Designing a nanobody against an ERCC4 domain-containing protein

The target was an ERCC4 domain-containing protein from the TACK group.

Target sequence: MEEVVQKIVIDTREPEEIADLLHGAGIGVEKRQLSVGDYVIDSETAVERKTASDFVRSLFDGRLLDQCSRLSSAYPNALLIVEGNFGEEVIWRENPRAFWGALVALYMEKRVIPFFTPSKEQTANLLVVLAKRRWERREVKLQIRQKPRVLSLREKQLYVVQGLPSVGTELAERLLRHFGSVRSVMKASESELMAVDGIGKTKASTISSLLDAPFEGWSSEQKKLLEV

Starting nanobody, numbered sequentially along the chain: QVQLVESGGGLVQAGGSLRLSCVVSGSISSDYANGWYRQAPGKQRELVAAIFEGGFTLYVDSVKGRFTISKDNAKKTVYLQMNSLKPEDTADYFCNLFDFFDISNRVWGQGTQVTVSS

Modelled complex:
Amino acid sequence: MEEVVQKIVIDTREPEEIADLLHGAGIGVEKRQLSVGDYVIDSETAVERKTASDFVRSLFDGRLLDQCSRLSSAYPNALLIVEGNFGEEVIWRENPRAFWGALVALYMEKRVIPFFTPSKEQTANLLVVLAKRRWERREVKLQIRQKPRVLSLREKQLYVVQGLPSVGTELAERLLRHFGSVRSVMKASESELMAVDGIGKTKASTISSLLDAPFEGWSSEQKKLLEV
Amino acid sequence: QVQLVESGGGLVQAGGSLRLSCVVSGSISSDYANGWYRQAPGKQRELVAAIFEGGFTLYVDSVKGRFTISKDNAKKTVYLQMNSLKPEDTADYFCNLFDFFDISNRVWGQGTQVTVSS
Repeated sequence: MEEVVQKIVIDTREPEEIADLLHGAGIGVEKRQLSVGDYVIDSETAVERKTASDFVRSLFDGRLLDQCSRLSSAYPNALLIVEGNFGEEVIWRENPRAFWGALVALYMEKRVIPFFTPSKEQTANLLVVLAKRRWERREVKLQIRQKPRVLSLREKQLYVVQGLPSVGTELAERLLRHFGSVRSVMKASESELMAVDGIGKTKASTISSLLDAPFEGWSSEQKKLLEV
Repeated sequence: QVQLVESGGGLVQAGGSLRLSCVVSGSISSDYANGWYRQAPGKQRELVAAIFEGGFTLYVDSVKGRFTISKDNAKKTVYLQMNSLKPEDTADYFCNLFDFFDISNRVWGQGTQVTVSS
């Protein structure tokens, strides 16, 4: 089965222009009605977008702080894009400490990092860079890992089994001698592993937990925020 | 400890005027704003107008040209002059102090009811 192409999930209420710009940059887009965030990059990274004028209003209404709290609770990398020309916002020119106080609070109290873009085009460029950085780092981690120099078949089998927690060279050889193949070692039950000298209840449980755990991309709570 | 007391609400016919007052007592830091907010039944509280320590004001579009926020620093009082009132202006009106050094801790008054009859 082919892997699904990575894409930015965009809230349906966001401007079509940004989605069009992302398409033109070769970024996959999926529109959904989101309860948290405006742009979801991956399971760790999401973005709230505010125009410069809506930033002001939402700060005073308390919506900004509430939205930022929900965003950072759902995603470890929570970003705010404030789009527009702050130089034209008289309120910030006349009240610069109010401006900085709000930004400091977003960072220190809500764990949200603000970015400033002058236009929808630059917002799209920022989203492209953010997505590529997140997706390329993850792909490199999955596709390229350090491999030992050229190994014999026996050495390759030992190398794979030594990837198990608390399994060193001698224990890996003992496991392979007992079970006969890498596949058989990986399929062994907790009780079958304990039959091997040097593997007690704690080691067997740790190995079984690693082998049995599902590979998590999204939490069940994050999946609920993304409608099917 | 900052306290805010609103007054001046009441019943008024459409097209009429009211002036709301908010007396602010207690210690106030620099770099703050006072706001007037309103909450209609079953709706969320929304900003109407704000005034900064230095006199800068802002208004939401639905009240621009009809409402004026002002301040008397000697009396520590914030006013909202509401002209050309409409039935959709009917709400509880709240005054607050927004301290830019403690933005998570909003200080509110008890509110004053404004009813605009058609």

All structures and binding outcomes here came from computation, and none was measured.

The first candidate carried the replacement D102H in the nanobody's CDR3, where the aspartate had no consistent contact with the target. The modelled interaction got stronger, and this became the current lead. The histidine only grazed target E109, but binder F100 gained a backbone-to-backbone hydrogen bond with target A102, and binder F101 settled against target G101. Removing a negative charge near the glutamate may have let the loop sit closer.

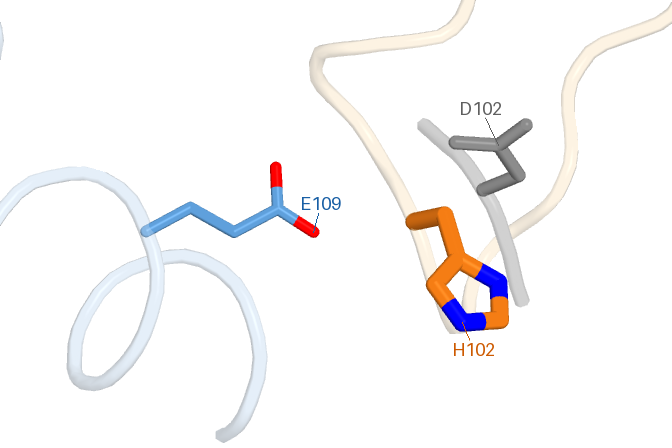
D102H beside target E109, with the old side chain in gray, the new one in orange and the target in blue. Throughout, dashed lines are the polar contacts of just the one model drawn; some don't hold up in repeat predictions, and the text doesn't count them.

Next came F100I in CDR3. Besides its backbone bond, the phenylalanine lay against target F60 and A98. The replacement was predicted to weaken binding greatly and was dropped. No reliable bound arrangement emerged, suggesting that a shorter, beta-branched side chain could not fill the ring's place.

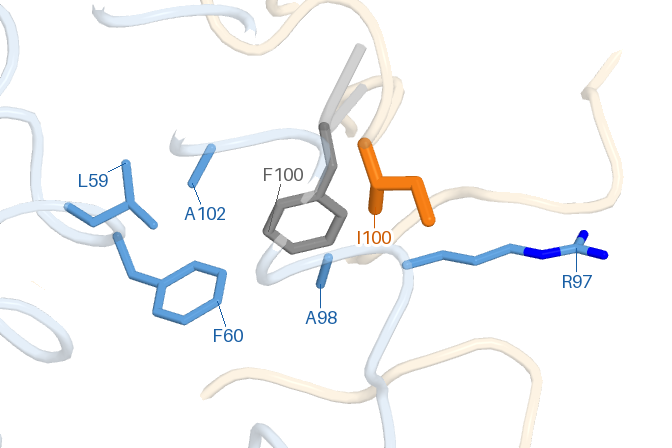
F100I with target L59, F60, R97, A98 and A102.

F52H in CDR2 was paired with F98L in CDR3. Binder F52 had touched target F60, I91, N95 and A98, while binder F98 met target L59. The modelled interaction became far weaker, so the current lead stayed. The nanobody could not be placed with confidence. A polar histidine may have suited that largely hydrophobic patch poorly, but neither replacement was tested alone.

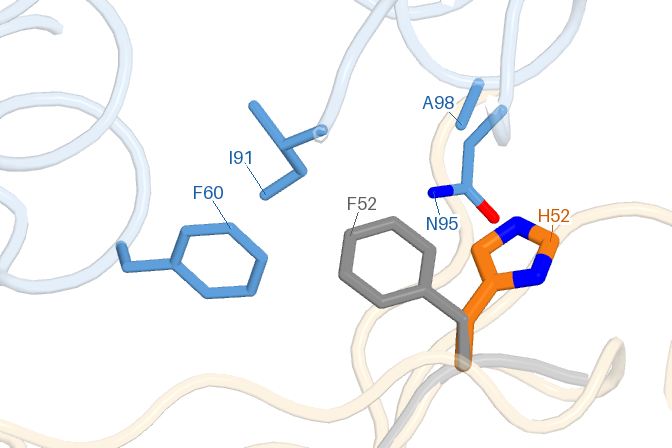
F52H, laid onto the earlier design's pose, with target F60, I91, N95 and A98.

In CDR1, D31N replaced an aspartate that formed a salt bridge with target R97. Predicted binding was about the same, and the aspartate was retained. The asparagine hydrogen-bonded to the backbone of target R97 and A98, perhaps offsetting the lost charge pair.

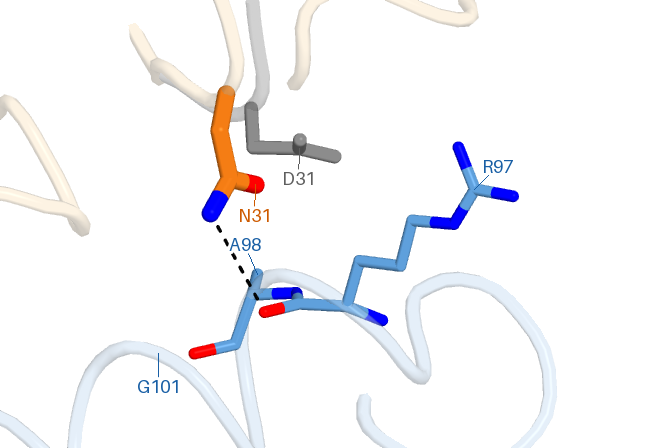
D31N with target R97, A98 and G101.

S104N changed a CDR3 serine that hydrogen-bonded to target E109 and K110. This was predicted to weaken binding and was not kept. The asparagine preserved those bonds and also pressed against the glutamate, so the contacts did not explain the loss.

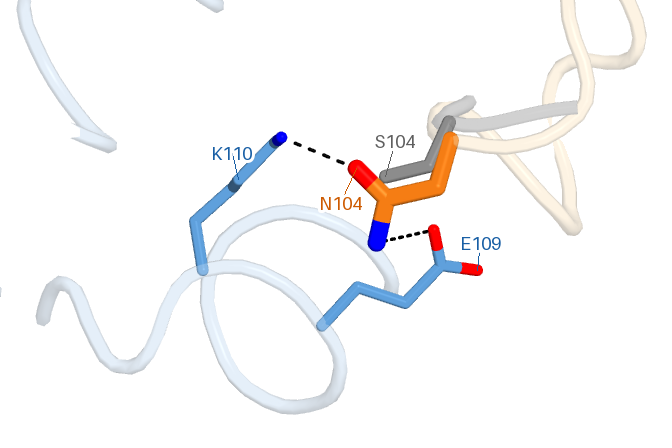
S104N with target E109 and K110.

Another candidate combined L58F in CDR2 with R106P in CDR3. The leucine had rested on target F60 and I91, and the arginine had hydrogen-bonded to the backbone of target F60. The modelled interaction hardly changed, and neither replacement was adopted. The phenylalanine touched only target I91 and the proline made no lasting contact, so the lost interactions were apparently dispensable or compensated, possibly by new packing of binder D31 against target R97.

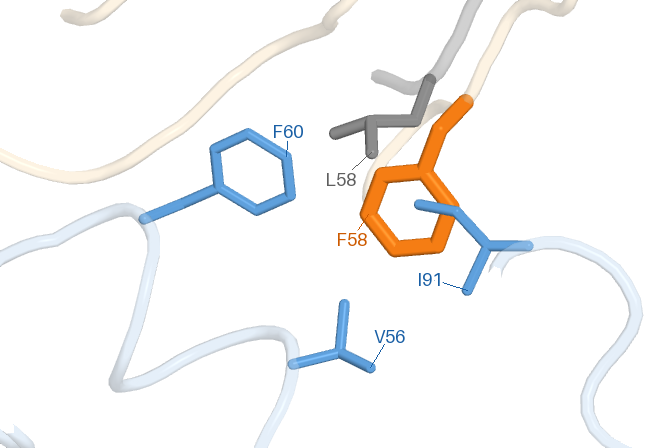
L58F with target V56, F60 and I91.

F98L then returned alongside I103L, both in CDR3. The phenylalanine had contacted target L59, while the isoleucine touched target L65, A105 and L106 and made a backbone hydrogen bond to target E109. Together they were predicted to strengthen binding, and both entered the current lead. Binder L98 now met target F60, binder L103 kept the isoleucine's contacts while adding target L59 and A102, and binder R106 gained a hydrogen bond to the backbone of target L59. The leucines probably fitted this hydrophobic surface better, though the credit belonged to the pair.

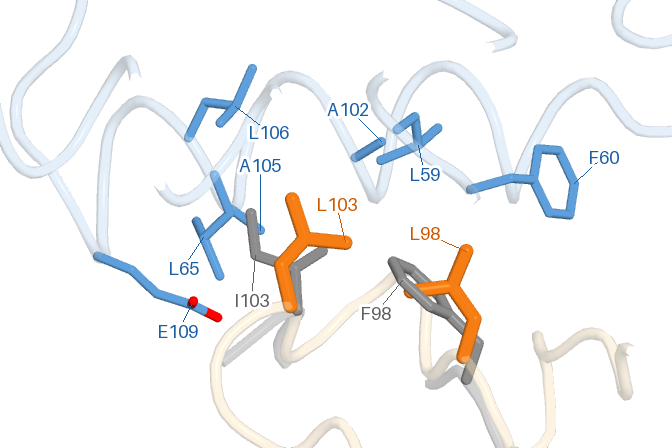
I103L and F98L with target L59, F60, L65, A102, A105, L106 and E109.

F101L and H102R altered CDR3 neighbours, a phenylalanine lying on target G101 and a histidine brushing target E109. The modelled interaction got weaker, and the pair was discarded. Both new residues merely skimmed target E109, and binder F100 lost its contacts with target L59 and F60 and its bond to target A102. Either replacement could have unseated the loop.

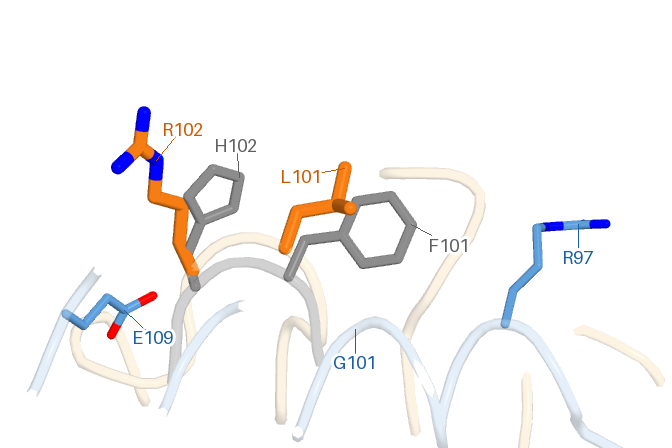
F101L and H102R with target R97, G101 and E109.

F100I was tried again, with the ring now touching target L59, F60 and A98 and the backbone bonded to target A102. Predicted binding again weakened sharply, and phenylalanine stayed. No dependable complex was obtained, reinforcing the idea that this ring anchored the loop.

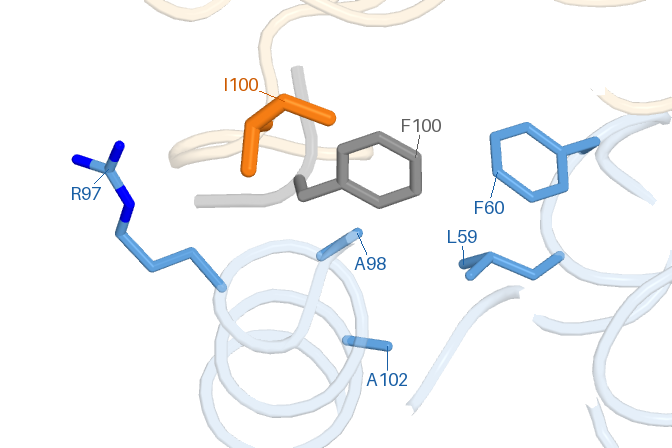
F100I among target L59, F60, R97, A98 and A102.

D31N was also repeated, with the aspartate still salt-bridged to target R97. It left the modelled interaction essentially unchanged and was not carried forward. This time the asparagine nestled against target R97 and A98, which may have made up for the missing bridge.

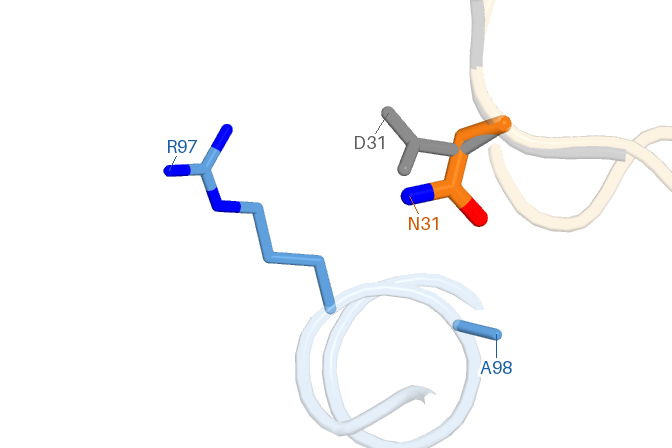
D31N beside target R97 and A98.

The next candidate joined F100Y to R106M. The phenylalanine had contacted target L59, F60, A98 and A102, and the arginine had hydrogen-bonded to the backbone of target L59 and F60. A large weakening of binding was predicted, so both were rejected. There was no trustworthy bound structure to inspect. The tyrosine hydroxyl may have fitted badly in a snug nonpolar site, although losing the arginine could also have mattered.

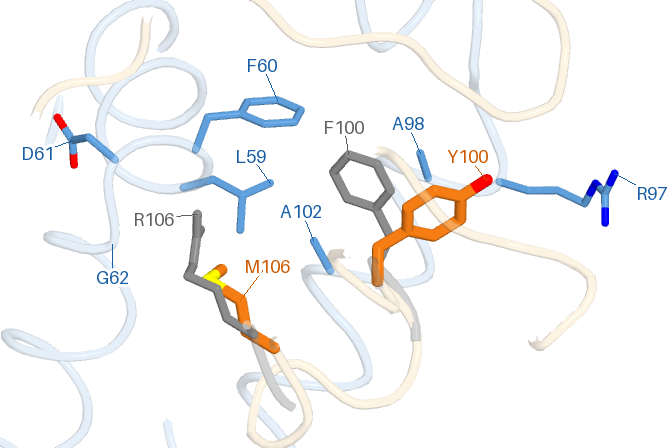
F100Y and R106M with target L59, F60, D61, G62, R97, A98 and A102.

F101Y added a hydroxyl to the CDR3 ring resting on target G101. The modelled interaction grew stronger, making this candidate the current lead. Tyrosine kept the same partner, so the contacts offered no clear explanation. A helical glycine leaves a flat surface for a ring, and the hydroxyl may have suited the polar surroundings.

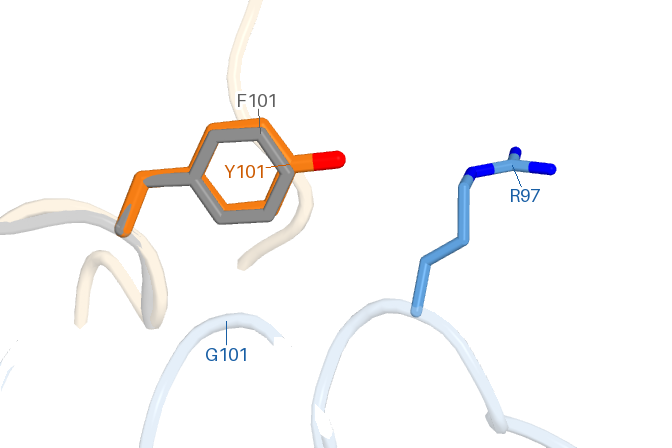
F101Y with target R97 and G101.

On that background, D31N replaced an aspartate that both paired with target R97 and touched target A98. Here it was predicted to weaken binding and was set aside. The asparagine made only a hydrogen bond to the backbone of target R97, while binder L98 picked up target L59. These interactions apparently fell short of what the aspartate had provided.

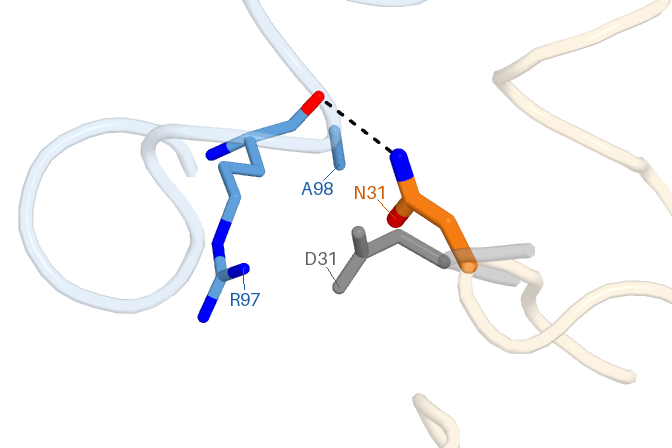
D31N near target R97 and A98.

N34L in CDR1 came with L58I in CDR2. The asparagine had no regular target partner, and the leucine lay against target F60 and I91. Predicted binding stayed about level, leaving the current lead in place. Binder L34 likewise made no consistent contact, and binder I58 kept both partners, which probably explained the tolerance.

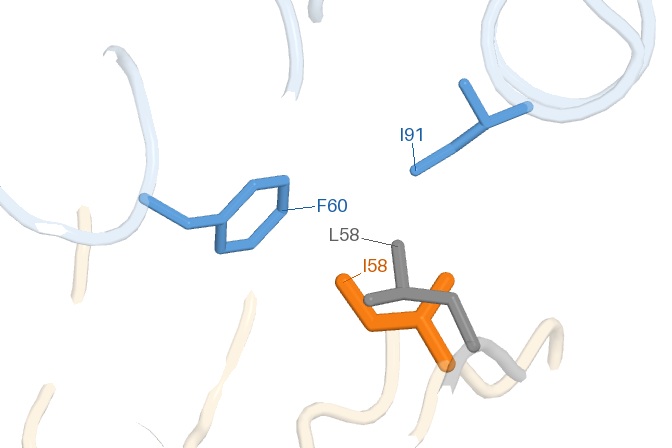
L58I with target F60 and I91.

F56R put a charge in place of a CDR2 ring that spanned target V90, I91 and E94. The modelled interaction weakened, and the ring was retained. Arginine still touched target I91 and formed a salt bridge with target E94, but lost target V90. The charge pair seemed to be worth less than the broader aromatic packing.

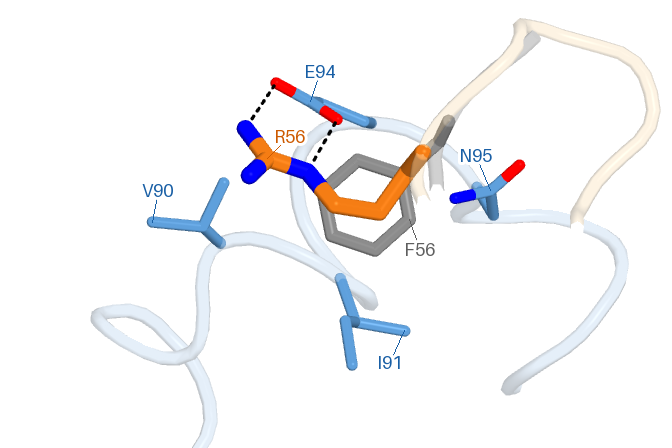
F56R with target V90, I91, E94 and N95.

G54N added a side chain at a CDR2 position with no persistent target contact. No appreciable change in binding was predicted, and glycine stayed. The asparagine hydrogen-bonded to target N95 and the backbone of target E94, perhaps only replacing bonds those groups would otherwise make with water.

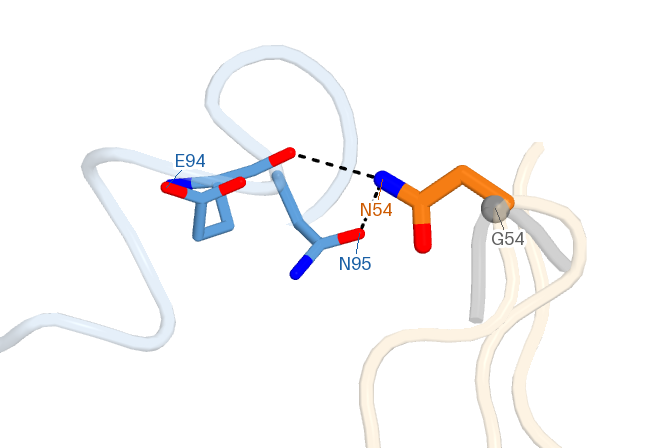
G54N with target E94 and N95.

The best design overall carried F98L, F101Y, D102H and I103L. Its interface was modelled with confidence, and its predicted binding was far stronger than that of the starting nanobody.

Final sequence: QVQLVESGGGLVQAGGSLRLSCVVSGSISSDYANGWYRQAPGKQRELVAAIFEGGFTLYVDSVKGRFTISKDNAKKTVYLQMNSLKPEDTADYFCNLLDFYHLSNRVWGQGTQVTVSS

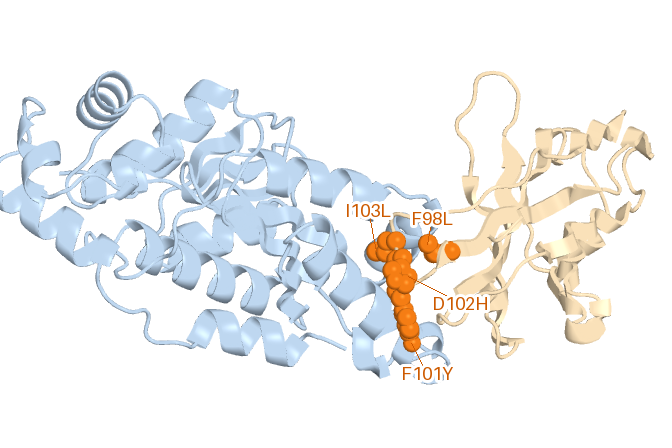
The whole final complex, with the target in pale blue, the nanobody in pale orange and side chains that differ from the start as orange spheres.

Overall, the predictions favored surrounding target F60 with hydrophobic and aromatic side chains, supplied by binder A33, Y37, L47, A50, F52, L58, L98 and F100. The clearest preference was for phenylalanine at binder position 100. Elsewhere on the binder, they favored leucines together at 98 and 103, tyrosine at 101 over target G101, phenylalanine at 56 against target V90 and I91, and histidine rather than aspartate at 102 near target E109. Among the binder's polar contacts, serine outperformed asparagine at 104, and aspartate at 31 matched or beat asparagine opposite target R97.

The predictions argued against F100I most strongly, and also against F56R and S104N. F52H, F100Y, R106M, F101L and H102R remained suspect, having appeared only in pairs with weaker modelled binding. An added hydrogen bond or salt bridge did not by itself ensure a predicted gain, and the favored designs kept their aromatic anchors while fitting CDR3 closely against the target's helices.